# Mutating a minibinder against a DNA gyrase β-propeller

The target is the β-propeller domain of a DNA gyrase from Veillonellaceae.

Target sequence: MTKGNQNIILATKQGMAICFSETDVRPMGRNTRGVRGISLAKDDIVIGADILAPDSQVLTVSEEGFGKRNNVDAYKVQFRGGKGVKNFKITEKTGVIVGVEVVRDTQELILITSNGIVIRTDIESIGIKKGRNTSGVKIQKLEENDKVAALDTISAHGQR

Starting binder: ESLREQFKRNRPVIIRVSEAMNRLLHEEGLSDEQVARLVKRVFRNLVEDEIIDIVMYAFLNMQ

The two are predicted to dock like this:
């Protein structure tokens, strides 16, 4: 894989995101003298990553099926690397974050739940929020004891 | 294969990598370089080293 200068967004289970240039990432594991300074919270993990693109939005989806979009211009990549920002307001209603994806209005969202339910909805129907630290709205009501397990997008392939 | 495609293909593996990193960094007293080396060895047939470096970046820079 050829290393480029793409801007990465990476999201966490507890609703944080960090944006940085691919060129800020250094190969690790070759030096026995490491730099320490763990700054991701102990109860948090990375759940996904994507590449920021112009004219796109960052879609964030929670375990309980809450979703929102933020315009990519809400995520500034700092010259000297990024710092984390709050990207989703976690509440008891929303549950933790299960997916992040950079999307366009013309796409459809596919959600698959733990119970095997498939939900298909238009990306444009998912609200765009101005604030990053927001919870979004329920994309669709889930069955009791069901949770979003996976998501992906499909293009409007010349036809919706 | 683009980096974006690798992120999508490797989503489940990224989660497992992150869980392993979290444990090794928080519970075992290993340095970030030691953790990166170990995780790259364990996951060498599942995900490219660059993906592991990207995940480590988040652990070191989130706050």
């Amino acid at each position: 894989m050829t290393k480029g200068n793409q801007n990465i967004i990476l999201a966490t289970k507890q609703g944080m995101a960090i944006c940085f240039s691919e060129t800020d990432v250094r190969p690790m594991g070759r030096n026995t003298r490491g730099v320490r300074g763990i700054s991701l919270a102990k109860d948090d993990i990375v759940i996904g990553a994507d590449i920021l693109a112009p004219d796109s939005q960052v879609l964030t989806v929670s375990e309980e099926g809450f979703g929102k979009r933020n315009n990519v211009d809400a995520y500034k990549v700092q010259f000297r690397g990024g710092k984390g920002v709050k990207n989703f307001k976690i509440t008891e209603k929303t549950g933790v974050i299960v997916g992040v994806e950079v999307v366009r209005d013309t796409q459809e969202l596919i959600l698959i739940t733990s119970n095997g339910i498939v939900i298909r909805t238009d990306i444009e129907s998912i609200g765009i929020k101005k604030g990053r630290n927001t919870s979004g709205v329920k994309i669709q009501k889930l069955e009791e004891n069901d949770k979003v397990a996976a998501l992906d997008t499909i293009s409007a392939h010349g036809q919706r | 294969e683009s980096l974006r495609e690798q992120f999508k293909r490797n989503r489940p593996v990224i989660i497992r990598v992150s869980e392993a990193m979290n444990r090794l960094l928080h519970e075992e007293g290993l340095s970030d370089e030691q953790v990166a080396r170990l995780v790259k060895r364990v996951f060498r047939n599942l995900v490219e080293d660059e993906i592991i470096d990207i995940v480590m970046y988040a652990f070191l820079n989130m706050q």

All structures and effects described here are computed predictions, unconfirmed by experiment.

## 1. Candidate K40A

The predicted effect of K40A on affinity is strongly detrimental. In the starting binder, our first baseline, K40 reaches from helix 2 to hydrogen-bond with the backbone of target M28. Alanine has neither the length nor the amino group for this, and the candidate cannot be placed reliably on the target. The lysine probably helps tether helix 2 to this target loop, and we keep it.

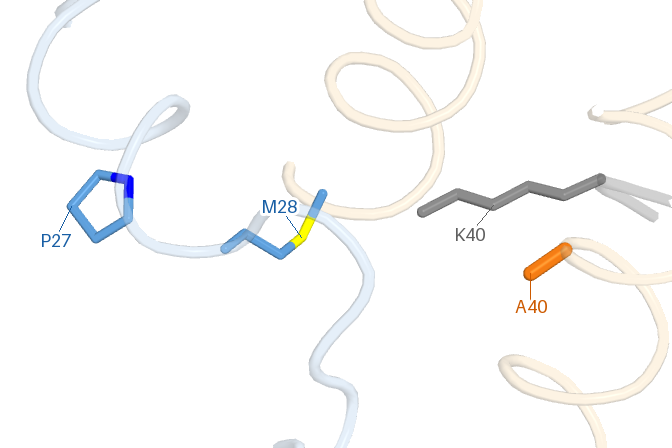
K40A beside target P27 and M28, with the old side chain in gray, the new one in orange and target residues in blue. In every panel, a dashed line is a polar contact in that particular model; the discussion ignores those that don't recur across predictions.

## 2. Candidate I54E

I54E seems to diminish predicted affinity sharply. Binder I54, on helix 3, nestles among target I8, L10, F20 and V25, all hydrophobic. With glutamate there, no convincing binding mode emerges. The likely reason is that a buried carboxylate must give up its water, and these side chains offer no polar partner in return. The baseline is unchanged.

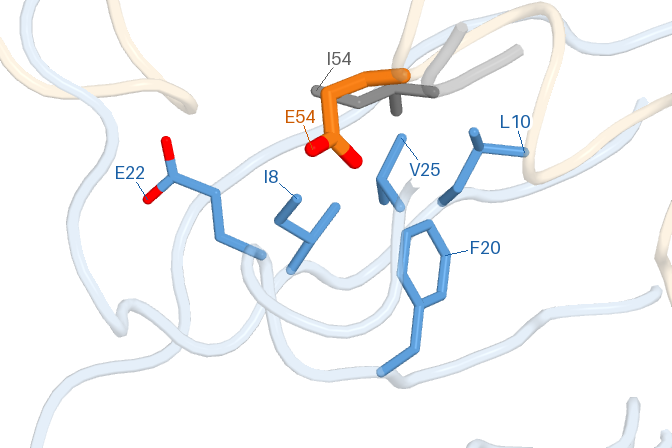
I54E, laid onto the baseline's pose, with target I8, L10, F20, E22 and V25.

## 3. Candidate A58L

Against the baseline, A58L is predicted to bind far worse. Binder A58, on helix 3, only grazes target L10, I18, S39, L40 and V46. Such light contact can look like room to grow, but leucine leaves the binder's placement uncertain. Its branched side chain may be too bulky to let the helix settle, so alanine stays.

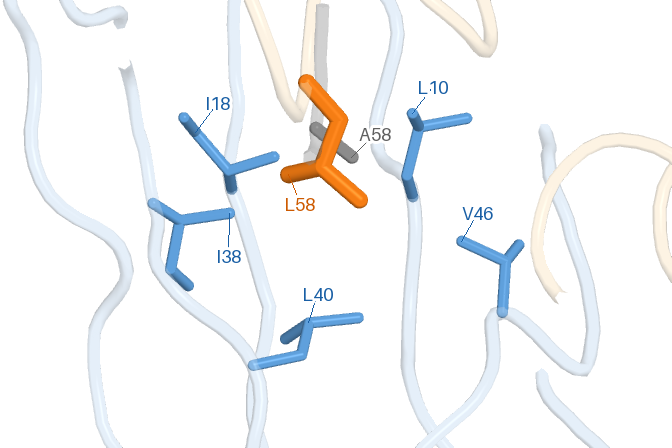
A58L among target L10, I18, I38, L40 and V46.

## 4. Candidate H26K

Incorporating H26K is expected to reduce affinity. On binder helix 1, H26 rests against target I38 and K42, whereas lysine forms a salt bridge with target D43. Other contacts shift both ways, with binder F59 losing its main-chain hydrogen bond to target S39. Salt bridges near solvent are often worth little, and this one apparently does not repay the lost packing. We retain H26.

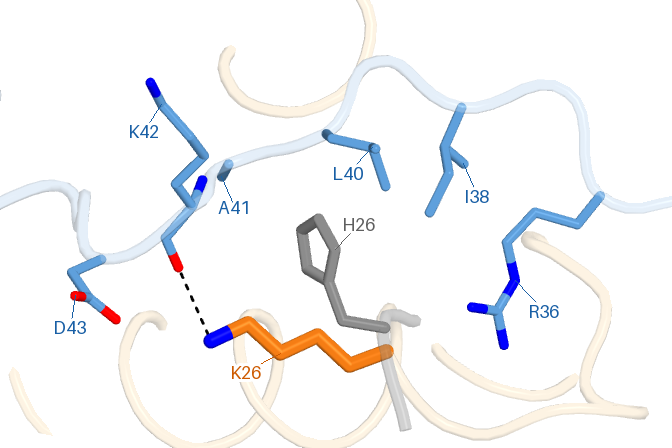
H26K with target R36, I38, L40, A41, K42 and D43.

## 5. Candidate E33K

For E33K, the computed effect on affinity is detrimental. Binder E33, on helix 2, lies against target M28 and N31 and hydrogen-bonds to the backbone of G29, R30 and N31. Lysine merely brushes target G29 and T32, and the bond from binder K40 to target M28 also disappears. A positive charge may be unwelcome beside a target loop carrying R30 and R33. The starting binder remains the baseline.

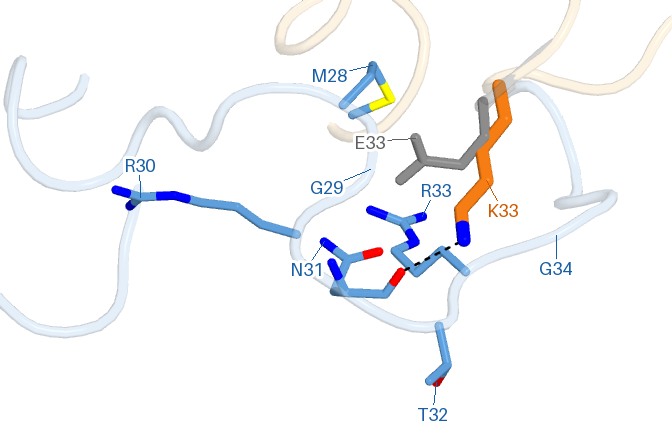
E33K beside the target stretch from M28 to G34.

## 6. Candidate L25F

L25F seems to enhance predicted affinity. At this position on binder helix 1, both leucine and phenylalanine lean on target I38, and the broader aromatic ring may cover that hydrophobic side chain more fully. Meanwhile, binder Q63 trades a hydrogen bond to the backbone of target S39 for one with target K83. L25F enters the baseline.

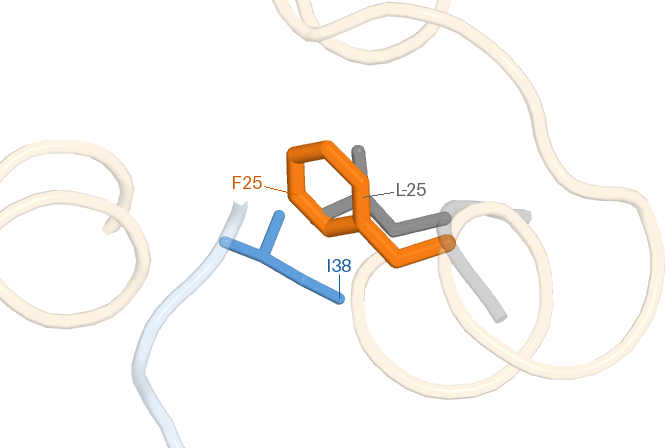
L25F next to target I38.

## 7. Candidate A36Y

Compared with the new baseline, A36Y gives worse modelled binding. Binder A36, on helix 2, touches target M28. Tyrosine keeps that contact, adds target P27 and hydrogen-bonds to the M28 backbone. However, binder K40 loses its own bond to that backbone, and binder D53 loses its packing with target P27. The large ring appears to displace useful neighbours, so we keep alanine.

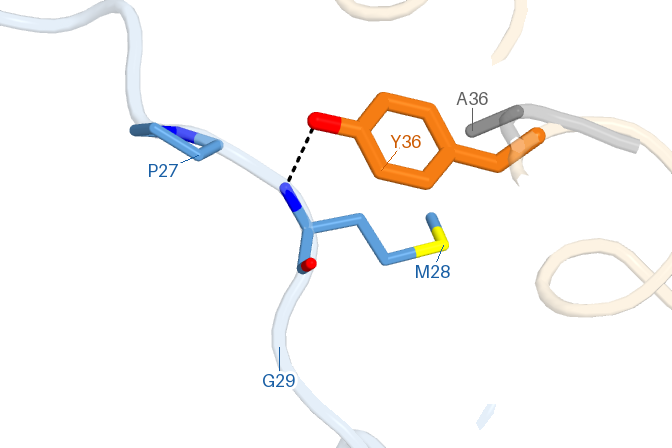
A36Y with target P27, M28 and G29.

## 8. Candidate V42K+F59H

Incorporating V42K+F59H is predicted to boost affinity. Binder position 42, on helix 2, has no lasting contact with the target as either residue. On helix 3, H59 still lies against target L40, although the main-chain hydrogen bonds that F59 makes with target S39 and L40 are absent. Elsewhere, binder N22 and D32 gain hydrogen bonds to the backbone of target A41 and V35, respectively. Neither mutation is tested alone, so we cannot divide the credit. Both join L25F in the baseline.

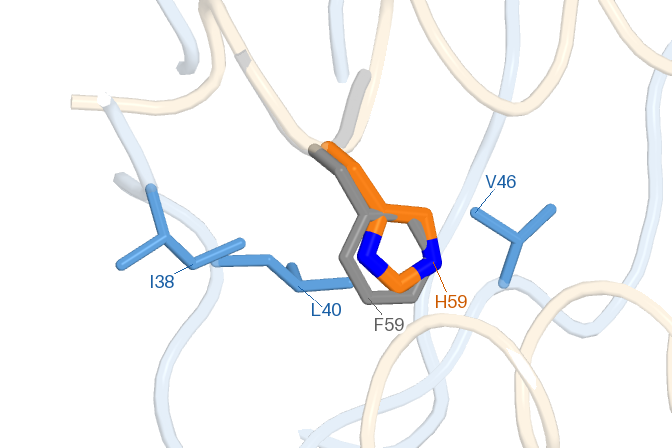
F59H with target I38, L40 and V46.

## 9. Candidate I15P

The expected effect of I15P on affinity is severely detrimental. Binder I15 sits within helix 1 and makes hydrophobic contact with target I47. The proline candidate yields no trustworthy arrangement of the complex. Proline lacks the amide hydrogen that a helix needs, so it may distort helix 1 as well as remove the isoleucine's contact. We discard it.

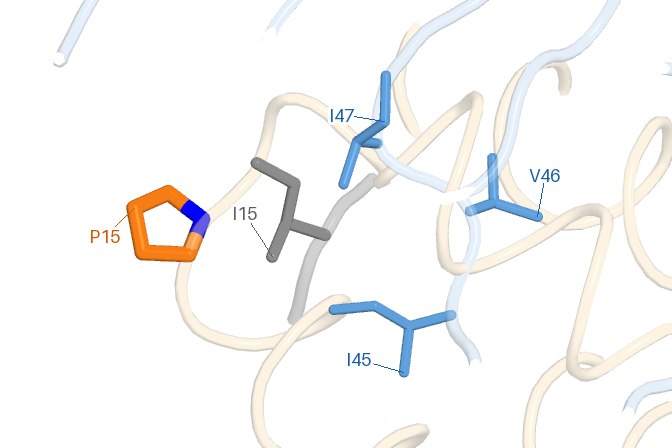
I15P, laid onto the baseline's pose, with target I45, V46 and I47.

## 10. Candidate E33M

E33M seems to leave predicted affinity about intact. In the current baseline, binder E33 contacts target M28, N31, R33 and G34 and hydrogen-bonds to the backbone of G29 and R30. Methionine gives up those bonds but preserves the packing. Read alongside E33K, this suggests that negative charge is dispensable here, provided a long, neutral side chain can follow the loop. With no clear gain, E33 stays.

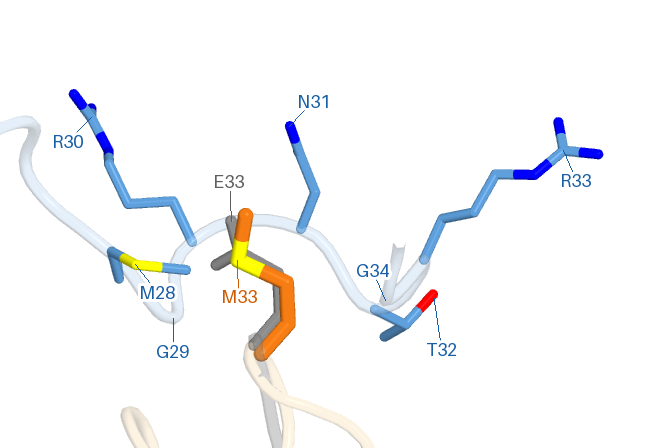
E33M along target residues M28 to G34.

## 11. Candidate H59W

Relative to the baseline, H59W is computed to bind worse. Tryptophan at this helix 3 position keeps the contact with target L40 and adds target S39. Yet binder I54 loses touch with target L10, and binder D32 loses a hydrogen bond to target V35. The larger ring may nudge the binder out of its best fit elsewhere. We keep H59.

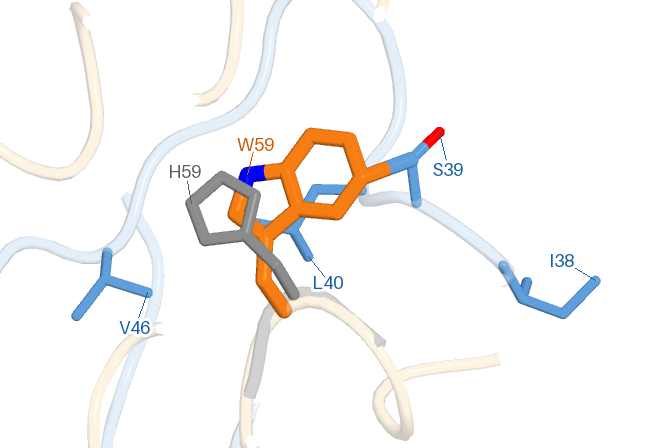
H59W with target I38, S39, L40 and V46.

## 12. Candidate H26D+M62Q

Incorporating H26D+M62Q is expected to reduce affinity greatly. Binder H26 hydrogen-bonds to the backbone of target L40 and rests against K42, and aspartate replaces these interactions with a salt bridge to K42. In the binder's C-terminal tail, M62 covers target M16, A17, I18 and L40. Glutamine keeps I18 and L40 and adds S39, but loses M16 and A17. The missing ring, a polar amide on a hydrophobic surface, or both could be responsible. Neither mutation is carried forward.

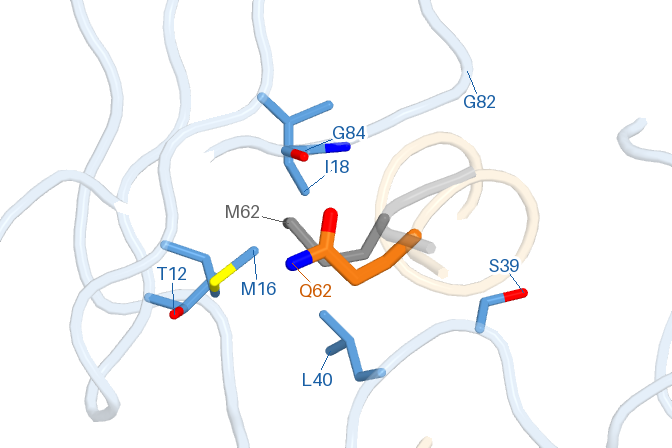
M62Q with target T12, M16, I18, S39, L40, G82 and G84.

## 13. Candidate E19Q+E33M

For E19Q+E33M, essentially no effect on affinity is expected. On binder helix 1, Q19 touches target I45 just as glutamate does, suggesting that this contact needs no charge. Binder M33 again lacks the glutamate's hydrogen bonds but stays against target M28, R33 and G34. The pair appears tolerated, and the baseline stands.

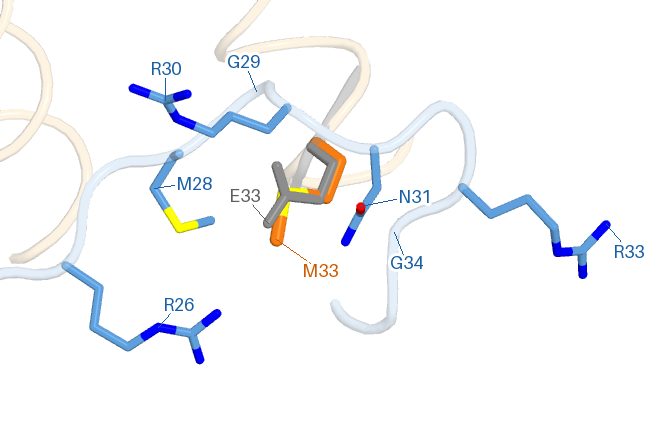
E33M with target R26, M28, G29, R30, N31, R33 and G34.

## 14. Candidate E33L+A58P

E33L+A58P seems to diminish modelled affinity. Unlike methionine, leucine at binder position 33 only skims target M28, G29 and T32, and neighbouring binder D32 loses its hydrogen bonds to target V35. Binder P58 adds target I18 and L40 to the alanine's contact with L10, but proline may strain helix 3. Either mutation could account for the decline, and we adopt neither.

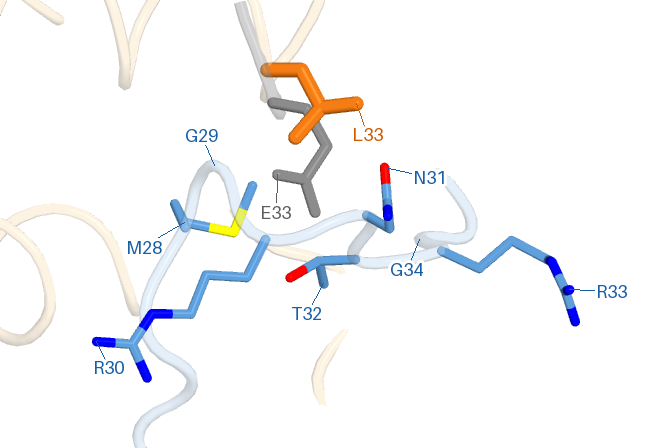
E33L beside target residues M28 to G34.

## 15. Candidate Q34E

Against the baseline, Q34E is predicted to bind better. Neither glutamine nor glutamate at this position on binder helix 2 engages the target consistently, so the contacts do not explain the result. Longer-range attraction to target R30 and R33 is one untested possibility. Q34E joins the baseline.

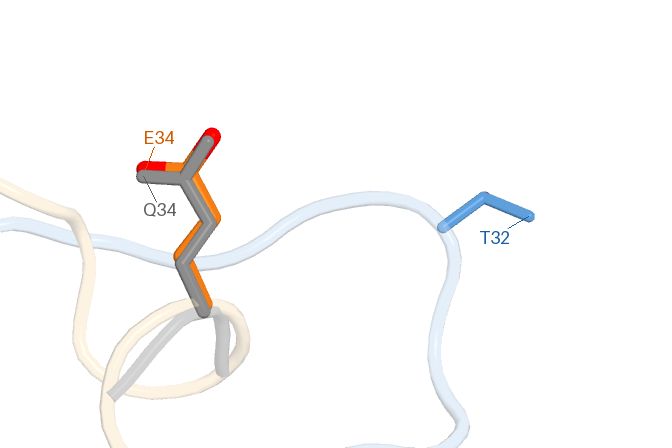
Q34E near target T32.

## 16. Candidate E19N+D53I

Incorporating E19N+D53I is predicted to reduce affinity steeply. Binder N19 keeps the contact with target I45 and adds packing and a hydrogen bond at target V46. On binder helix 3, D53 lies against target P27 and hydrogen-bonds to the M28 backbone, whereas isoleucine finds no stable partner. The binder shifts, gaining a salt bridge from its E50 to target R26 while its N22 lets go of target A41 and K42. Losing D53 is a plausible cause, though the pair does not isolate it. The baseline holds.

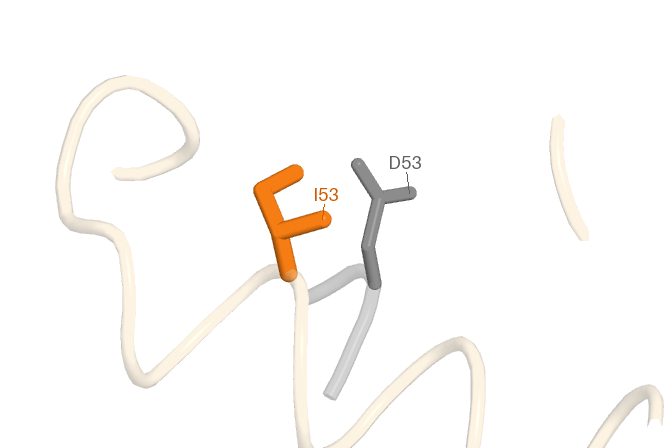
D53I, with the old binder laid onto the new pose and no target residue close enough to draw.

## The resulting design

The best design carries L25F+Q34E+V42K+F59H. It is predicted to bind far better than the starting binder, and its interface is modelled with confidence.

Final sequence: ESLREQFKRNRPVIIRVSEAMNRLFHEEGLSDEEVARLVKRKFRNLVEDEIIDIVMYAHLNMQ

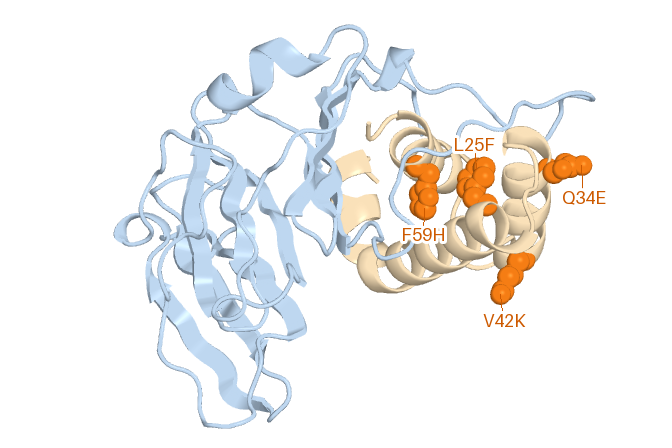
The whole final complex, with the target in pale blue, the binder in pale orange and the side chains that differ from the start as orange spheres.

## What this target wants from a binder

The predictions favor a closely fitted hydrophobic centre. Binder I54, Y57 and M62 cover the target surface around I8, L10, M16, I18 and F20, with a small alanine at binder position 58. On helix 1, binder I15 meets target I47, L3 and F7 meet target I8 and I51, and R4 and K8 pair with target D50, E101 and D152. Binder positions 3, 4, 7, 8 and 57 are never mutated, so their roles rest on modelled contacts alone.

Around this centre, the predictions favor polar side chains that hydrogen-bond to the backbone of target loops: binder K40 and D53 at target M28, D32 at target V35, and N22 and H26 between target L40 and D44. A small residue at binder position 36 appears to leave room for K40. Position 33 accepts glutamate or methionine, and position 25 prefers phenylalanine to leucine, although its contact with target I38 is not evident in the final model. Binder E34 is favored without direct contact, as is H59 together with K42.

The predictions argue against a negative charge at binder position 54, lysine at 26 or 33, shortening K40 to alanine, proline within the helices, and extra bulk at 36, 58 or 59. They favor preserving the existing packing and backbone hydrogen bonds over adding a local contact at their expense.